# Substitutions in a minibinder for a bacterial polyketide cyclase

The target is a bacterial polyketide cyclase: MKNITFAIAASLAFCLHAAYAADDARLERNKKAVLDFYDKGLNQKDFDAASEHFGATYIQHNPIAADGPQGFKAFVEFLKSKFPQSRSEVKRVFAEGDYVILHVHAMREPGTRGAAIVDIFRLDANGKIVEHWDVRQDVPEKAANNNTMF

The starting binder is: MSKEERLIVAFFSELEQLLGKAPPEVRKIIEETVEKIKKGNIPTVKEVYKILSKILDDPDLDEDIEDRAQMLFIALKIEEDAKK

Structure prediction before any mutation:
């Protein structure tokens, strides 16, 4: 009785530890996928390379973009044509569950004030991007504090 | 609504919030188009291209309005090409 109870408890502890390790690896994989997607699309302006990260859908919640990969393509083409030197600098990346969140400084030209963006991505079980939200706030010329938006 | 109609409605709804930045001629275009949309008369893609051309031709156009107009033009073009 004691030996069977100890063996069951030890097996359960080992399985729980392995589950935490797998979850951490999944979160890191998801962060890397979103960071690669973001850089290829918005900094390199390479829709085709970025689109390899899309899953079966790309559900877009930004109200001024078309749903699906075509909405993302339109934005990449806009940047390429009008702001070919634009840079999106990721300041912070977070992952929880199936979600990745980016805190971004987006600039039309390097060294300009630009905007702060928060992006939220959802990934599927295979680490593919399937859903996106964002919010944007322009960096003002003057601020009530000296801490920056970043 | 079609994808194109959703894009057109969203664009003019956003421009209604930017009326304070619009030159007088562009403001009139936005207001007239928004009123038609509220009555259920969404302009066609062909009509929107004409509207965008007129907006983009204004020498006093605010940069935010210009960027939105250019992005709508590109988005509509992509949707048209996707149907082929």
């Amino acid at each position: 009785m004691k030996n069977i109870t100890f063996a069951i408890a030890a097996s359960l502890a080992f399985c729980l530890h392995a589950a935490y390790a797998a979850d951490d690896a999944r979160l890191e994989r998801n962060k890397k996928a979103v960071l690669d997607f973001y850089d290829k699309g918005l900094n390199q302006k390479d829709f085709d390379a970025a689109s390899e990260h899309f899953g079966a859908t790309y559900i877009q919640h930004n109200p001024i973009a078309a749903d699906g990969p075509q909405g993302f393509k339109a934005f990449v083409e806009f940047l390429k044509s009008k702001f070919p030197q634009s840079r999106s600098e990721v300041k912070r990346v977070f992952a929880e569950g199936d979600y990745v969140i980016l805190h971004v400084h987006a600039m039309r030209e390097p060294g300009t004030r630009g905007a702060a963006i928060v992006d939220i991505f959802r990934l599927d079980a295979n680490g593919k991007i399937v859903e996106h939200w964002d919010v944007r706030q322009d960096v003002p010329e003057k601020a009530a504090n000296n801490n920056t938006m970043f | 609504m079609s994808k194109e109609e959703r894009l057109i409605v969203a664009f003019f709804s956003e421009l209604e919030q930017l009326l304070g930045k619009a030159p007088p001629e562009v403001r009139k275009i936005i207001e007239e188009t928004v009123e038609k949309i509220k009555k259920g008369n969404i302009p066609t893609v062909k009509e929107v291209y004409k509207i965008l051309s007129k907006i983009l031709d204004d020498p006093d156009l605010d940069e935010d309005i210009e960027d939105r107009a250019q992005m709508l033009f590109i988005a509509l073009k992509i949707e048209e090409d996707a149907k082929k």

All structures and outcomes here are a model's predictions, plausible but untested by experiment.

## 1. What does I78->Q do to the starting binder?

The predicted effect is strongly negative. Binder I78, on helix 4, rests against the target's helical Q70, K73 and A74. With glutamine, the binder has no reliable placement, perhaps because a polar amide suits this patch less than a hydrocarbon does. The starting design remains the parent, on which the next step builds.

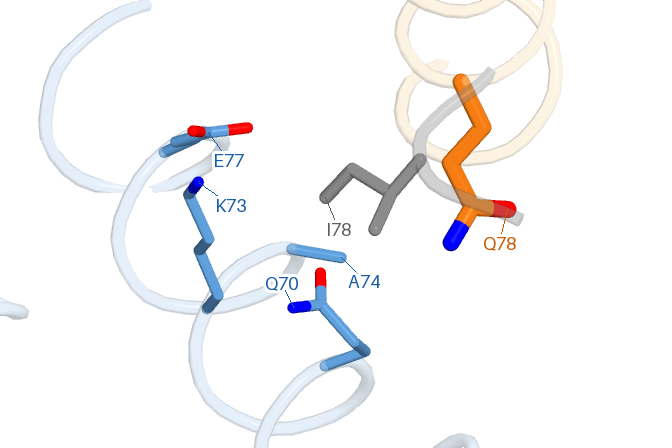
Binder I78->Q, with the old side chain gray, the new one orange, and target Q70, K73, A74 and E77 blue. These views use one predicted model apiece and draw its polar contacts as dashes; the description keeps to bonds found in a majority of the models.

## 2. How does I74->F fare?

It has a negative predicted effect. Binder I74, a turn before I78, nestles among target A74, E77 and F78. A rigid ring may be too bulky there, though the variant's contacts are uncertain. I74 stays.

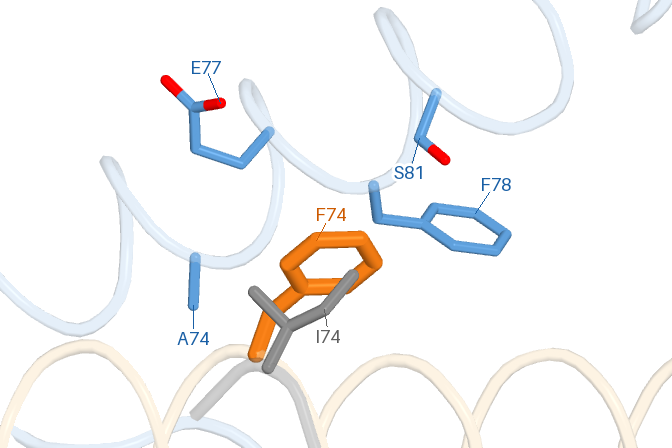
Binder I74->F beside target A74, E77, F78 and S81.

## 3. What happens with D67->E and I74->A together?

The prediction is negative, and neither is kept. Binder D67, also on helix 4, touches target F78 and forms salt bridges with K82 and R108. Glutamate lengthens that acid, while alanine removes most of the side chain at 74. The modelled complex is unreliable, and this step alone cannot assign blame.

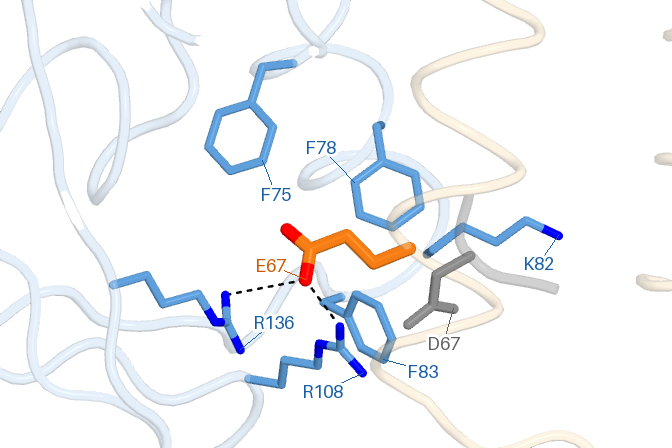
Binder D67->E near target F78, K82, F83 and R108.

## 4. What comes of D67->L?

The predicted effect is large and negative. Leucine cannot replace the salt bridges to target K82 and R108, which may explain why no convincing arrangement emerges. The parent keeps D67.

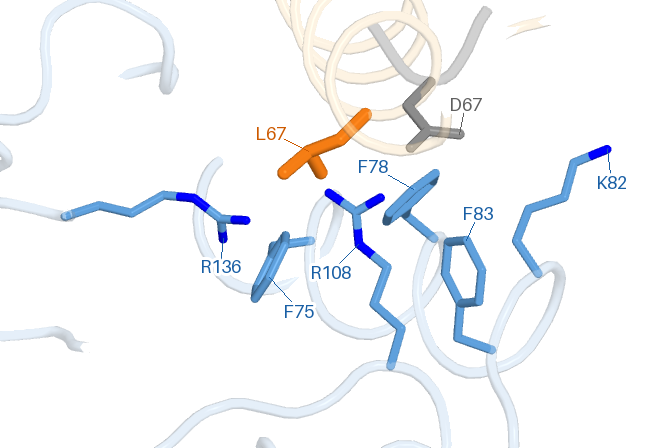
Binder D67->L with target F75, F78, K82 and R108.

## 5. How does D67->F compare with the parent?

Its predicted effect is strongly negative. Phenylalanine could in principle stack with target F78, but it gives up both of aspartate's charge pairs, a likely cost. The binder's position becomes uncertain, and the substitution is dropped.

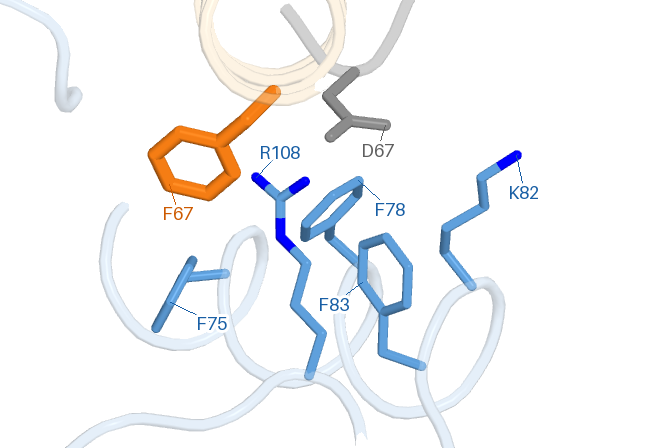
Binder D67->F among target F78, K82, F83 and R108.

## 6. What follows from I78->P?

A strongly negative effect is predicted, with no trustworthy complex. Proline lacks the backbone hydrogen-bond donor a helix uses, so it may distort helix 4 where isoleucine meets target Q70, K73 and A74. I78 stays.

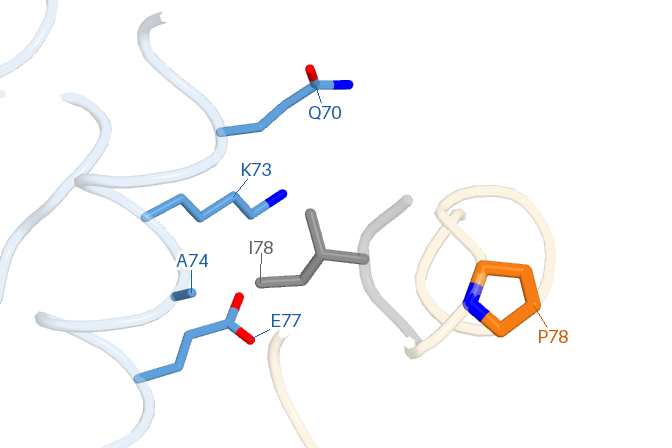
Binder I78->P, overlaid on the parent's pose, with target Q70, K73 and A74.

## 7. What does D67->Y bring?

The prediction is strongly negative, so the parent stands. Tyrosine's hydroxyl can form hydrogen bonds, but probably cannot stand in for an acid between target K82 and R108. Its own contacts are unresolved.

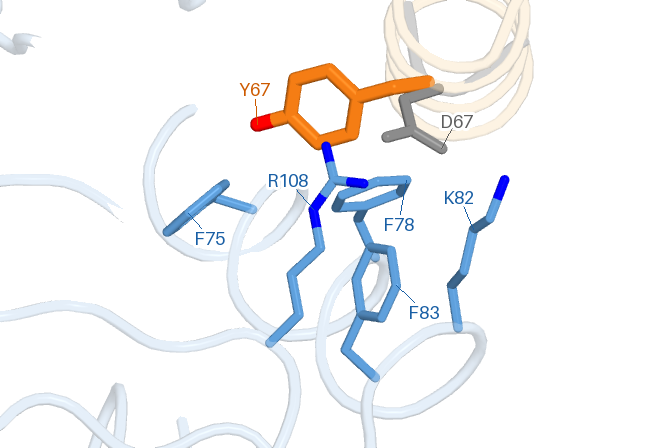
Binder D67->Y, superimposed on the parent's pose, near target F78, K82 and R108.

## 8. What if D67->L is paired with R68->S?

The predicted effect is negative, and the pair is discarded. Binder L67 trades the salt bridges for nonpolar contact with target I64 and F75, while still touching F78. Binder position 68 only grazes target I64, before and after.

Elsewhere, binder F11 reaches target A65, binder E14 meets target P63, and binder D64 pairs with target R136, but binder Q70 loses its hydrogen bond to target K82. The penalty is smaller than for D67->L alone, suggesting that serine helps the interface accommodate leucine.

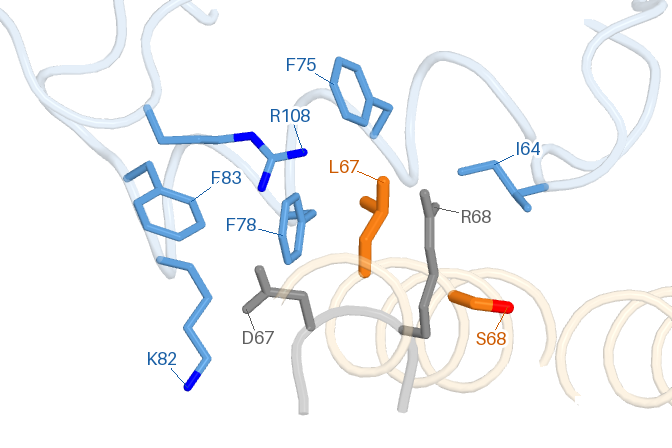
Binder D67->L and R68->S with target I64, F75, F78, K82 and R108.

## 9. How do I74->H and E79->Y fare together?

Their predicted effect is negative. Histidine puts a polar ring where binder I74 meets target A74, E77 and F78. Tyrosine replaces a helix 4 acid that only brushes target A66 and Q70. Neither can be singled out, the new contacts are unclear, and both are dropped.

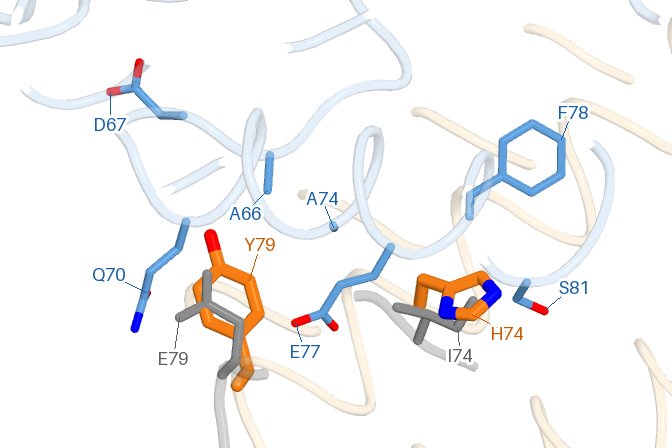
Binder I74->H and E79->Y near target A66, Q70, A74, E77 and F78.

## 10. What does D67->E do alone?

The predicted effect is positive, and this variant becomes the parent. Binder E67 keeps the contact with target F78 and the salt bridge to R108, and also reaches F83. Its bridge to target K82 disappears, as does binder Q70's hydrogen bond to that lysine. Longer reach with the same charge may explain the gain. In hindsight, I74->A is the likely liability in step 3.

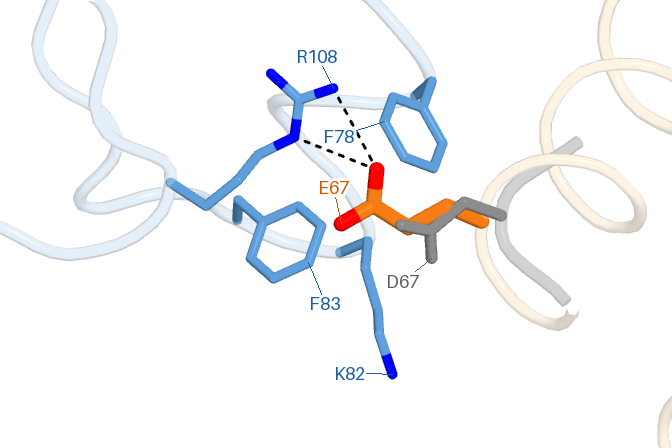
Binder D67->E facing target F78, K82, F83 and R108.

## 11. What is the result of E79->N?

It is strongly negative in the prediction. Binder E79 skims target A66 and Q70, whereas asparagine skims only Q70. So small a contact change does not explain the outcome, though the lost charge might matter. E79 is retained.

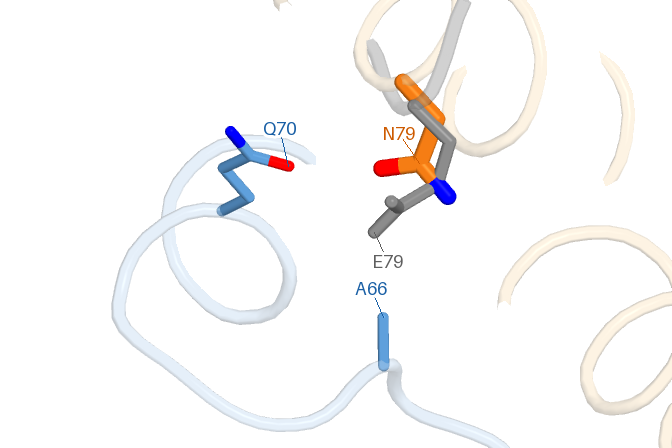
Binder E79->N beside target A66 and Q70.

## 12. What about A10->T with E79->Y?

The pair has a strongly negative predicted effect and is not kept. Both positions are peripheral: binder A10, on helix 1, lies near target P63 and I64, and binder E79 near target A66 and Q70. The variant cannot be placed reliably, and these faint contacts do not reveal which substitution is responsible.

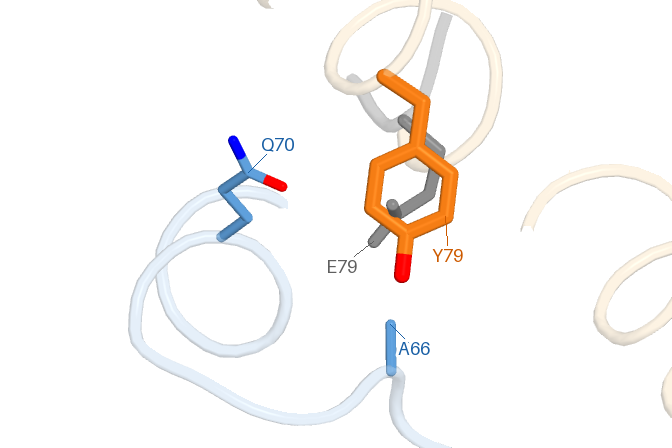
Binder E79->Y with target A66 and Q70.

## 13. How does the parent respond to E66->A?

The predicted effect is sharply negative. Alanine removes the salt bridge from binder E66, on helix 4, to target K82, and the docking becomes uncertain. Because binder E67 does not pair with that lysine, its charge may be left unmatched. E66 stays.

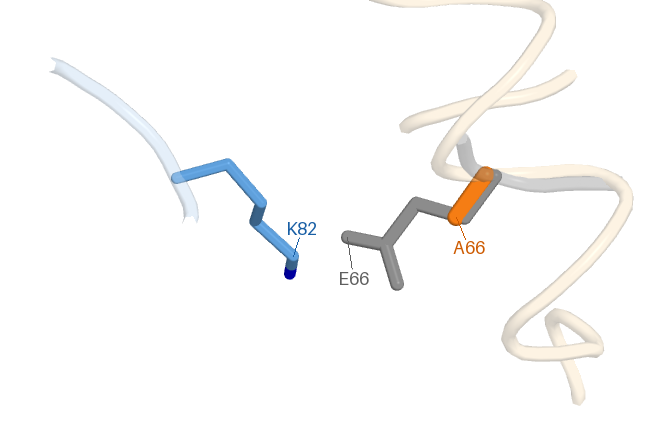
Binder E66->A, laid over the parent's pose, beside target K82.

## 14. What does Q70->D do in the binder?

The prediction is positive, and D70 joins E67 in the new parent. Like the glutamine, this helix 4 aspartate lies against target F78 and K82, but it adds a salt bridge to K82. The benefit probably comes from matching the lysine's charge while preserving the fit.

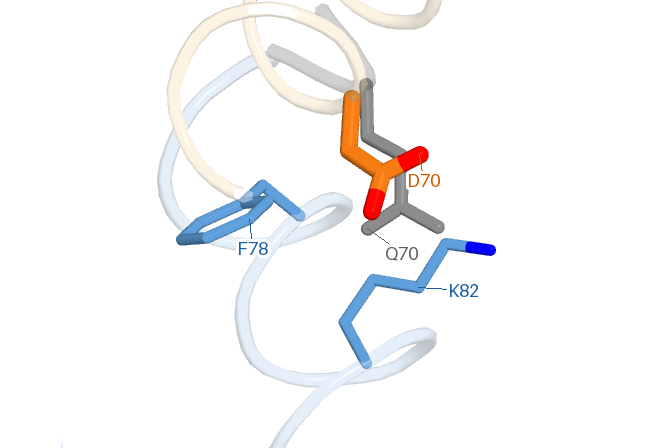
Binder Q70->D next to target F78 and K82.

## 15. Where does D70->Y lead?

It leads to a strongly negative predicted effect. Tyrosine still touches target F78 and K82 and extends to S81, but forfeits the salt bridge. Binder E66 picks up a bridge to target K82, apparently without compensating. Charge seems worth more than extra surface at position 70, and D70 stays.

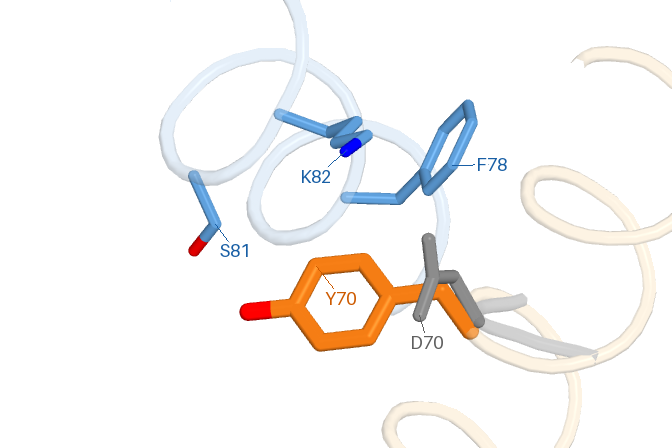
Binder D70->Y alongside target F78, S81 and K82.

## 16. What happens with I78->L?

A negative effect is predicted, so isoleucine remains. Leucine holds on to target K73 and A74 but loses target Q70. The two side chains share their size and nonpolar character, suggesting that branching matters here.

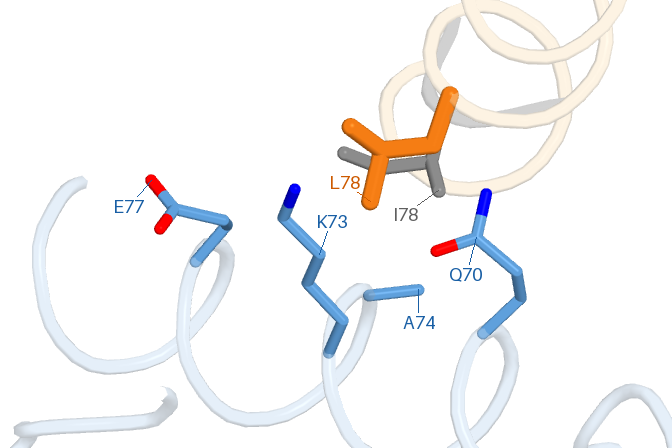
Binder I78->L with target Q70, K73, A74 and E77.

## 17. What do E67->D and M71->F do together?

Their predicted effect is positive, and both are kept. In this parent, binder E67 touches target F78 and pairs with R108. Aspartate keeps both, adding contact with target F83 and a salt bridge to K82. A turn along helix 4, binder M71 lies against target F75 and F78, and phenylalanine also covers A74.

Farther away, binder K3 gains a hydrogen bond to the backbone of target D67, binder I78 reaches target E77, and binder A82 meets target Q70. The ring plausibly fills the aromatic patch better, but neither substitution is tested alone in this parent.

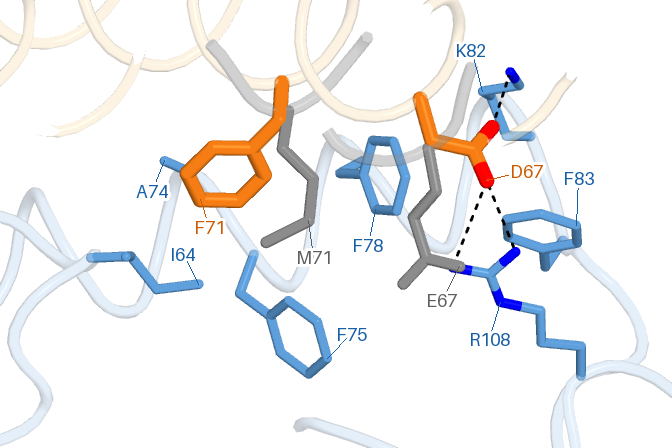
Binder E67->D and M71->F with target A74, F75, F78, K82, F83 and R108.

## Which design comes out best?

The step 17 design is predicted to be far better than the start, and its interface is modelled with confidence. With position 67 back to aspartate, its net substitutions are Q70->D and M71->F.

Its sequence is: MSKEERLIVAFFSELEQLLGKAPPEVRKIIEETVEKIKKGNIPTVKEVYKILSKILDDPDLDEDIEDRADFLFIALKIEEDAKK

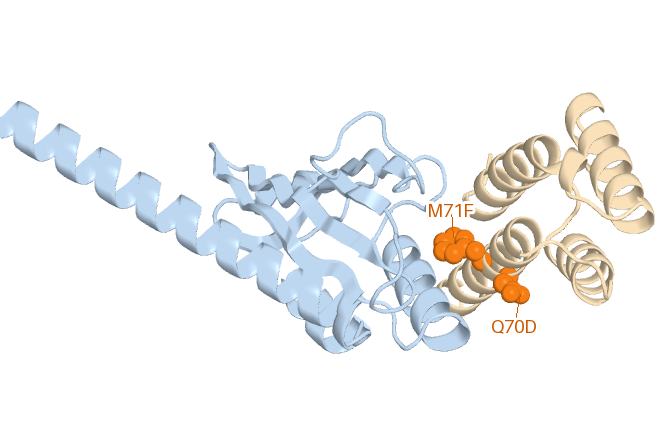
The final complex, with the target pale blue, the binder pale orange, and side chains that differ from the start as orange spheres.

## What does this target want from a binder?

The predictions favor a helix that offers acids to target K82 and R108 and nonpolar side chains to target A74, F75 and F78. On binder helix 4, that means aspartate or glutamate at 67, aspartate at 70, and isoleucines at 74 and 78. Phenylalanine at 71 is favored in combination with binder D67. On helix 1, binder K3, L7, F11 and E14 contact the target loop from I64 to D67, though their importance is untested.

The predictions disfavor uncharged hydrophobic or aromatic residues at binder 67, tyrosine at 70, a bulky ring or alanine at 74, and glutamine, proline or even leucine at 78. They also favor keeping binder E66 and E79, although neither is prominent in the final interface.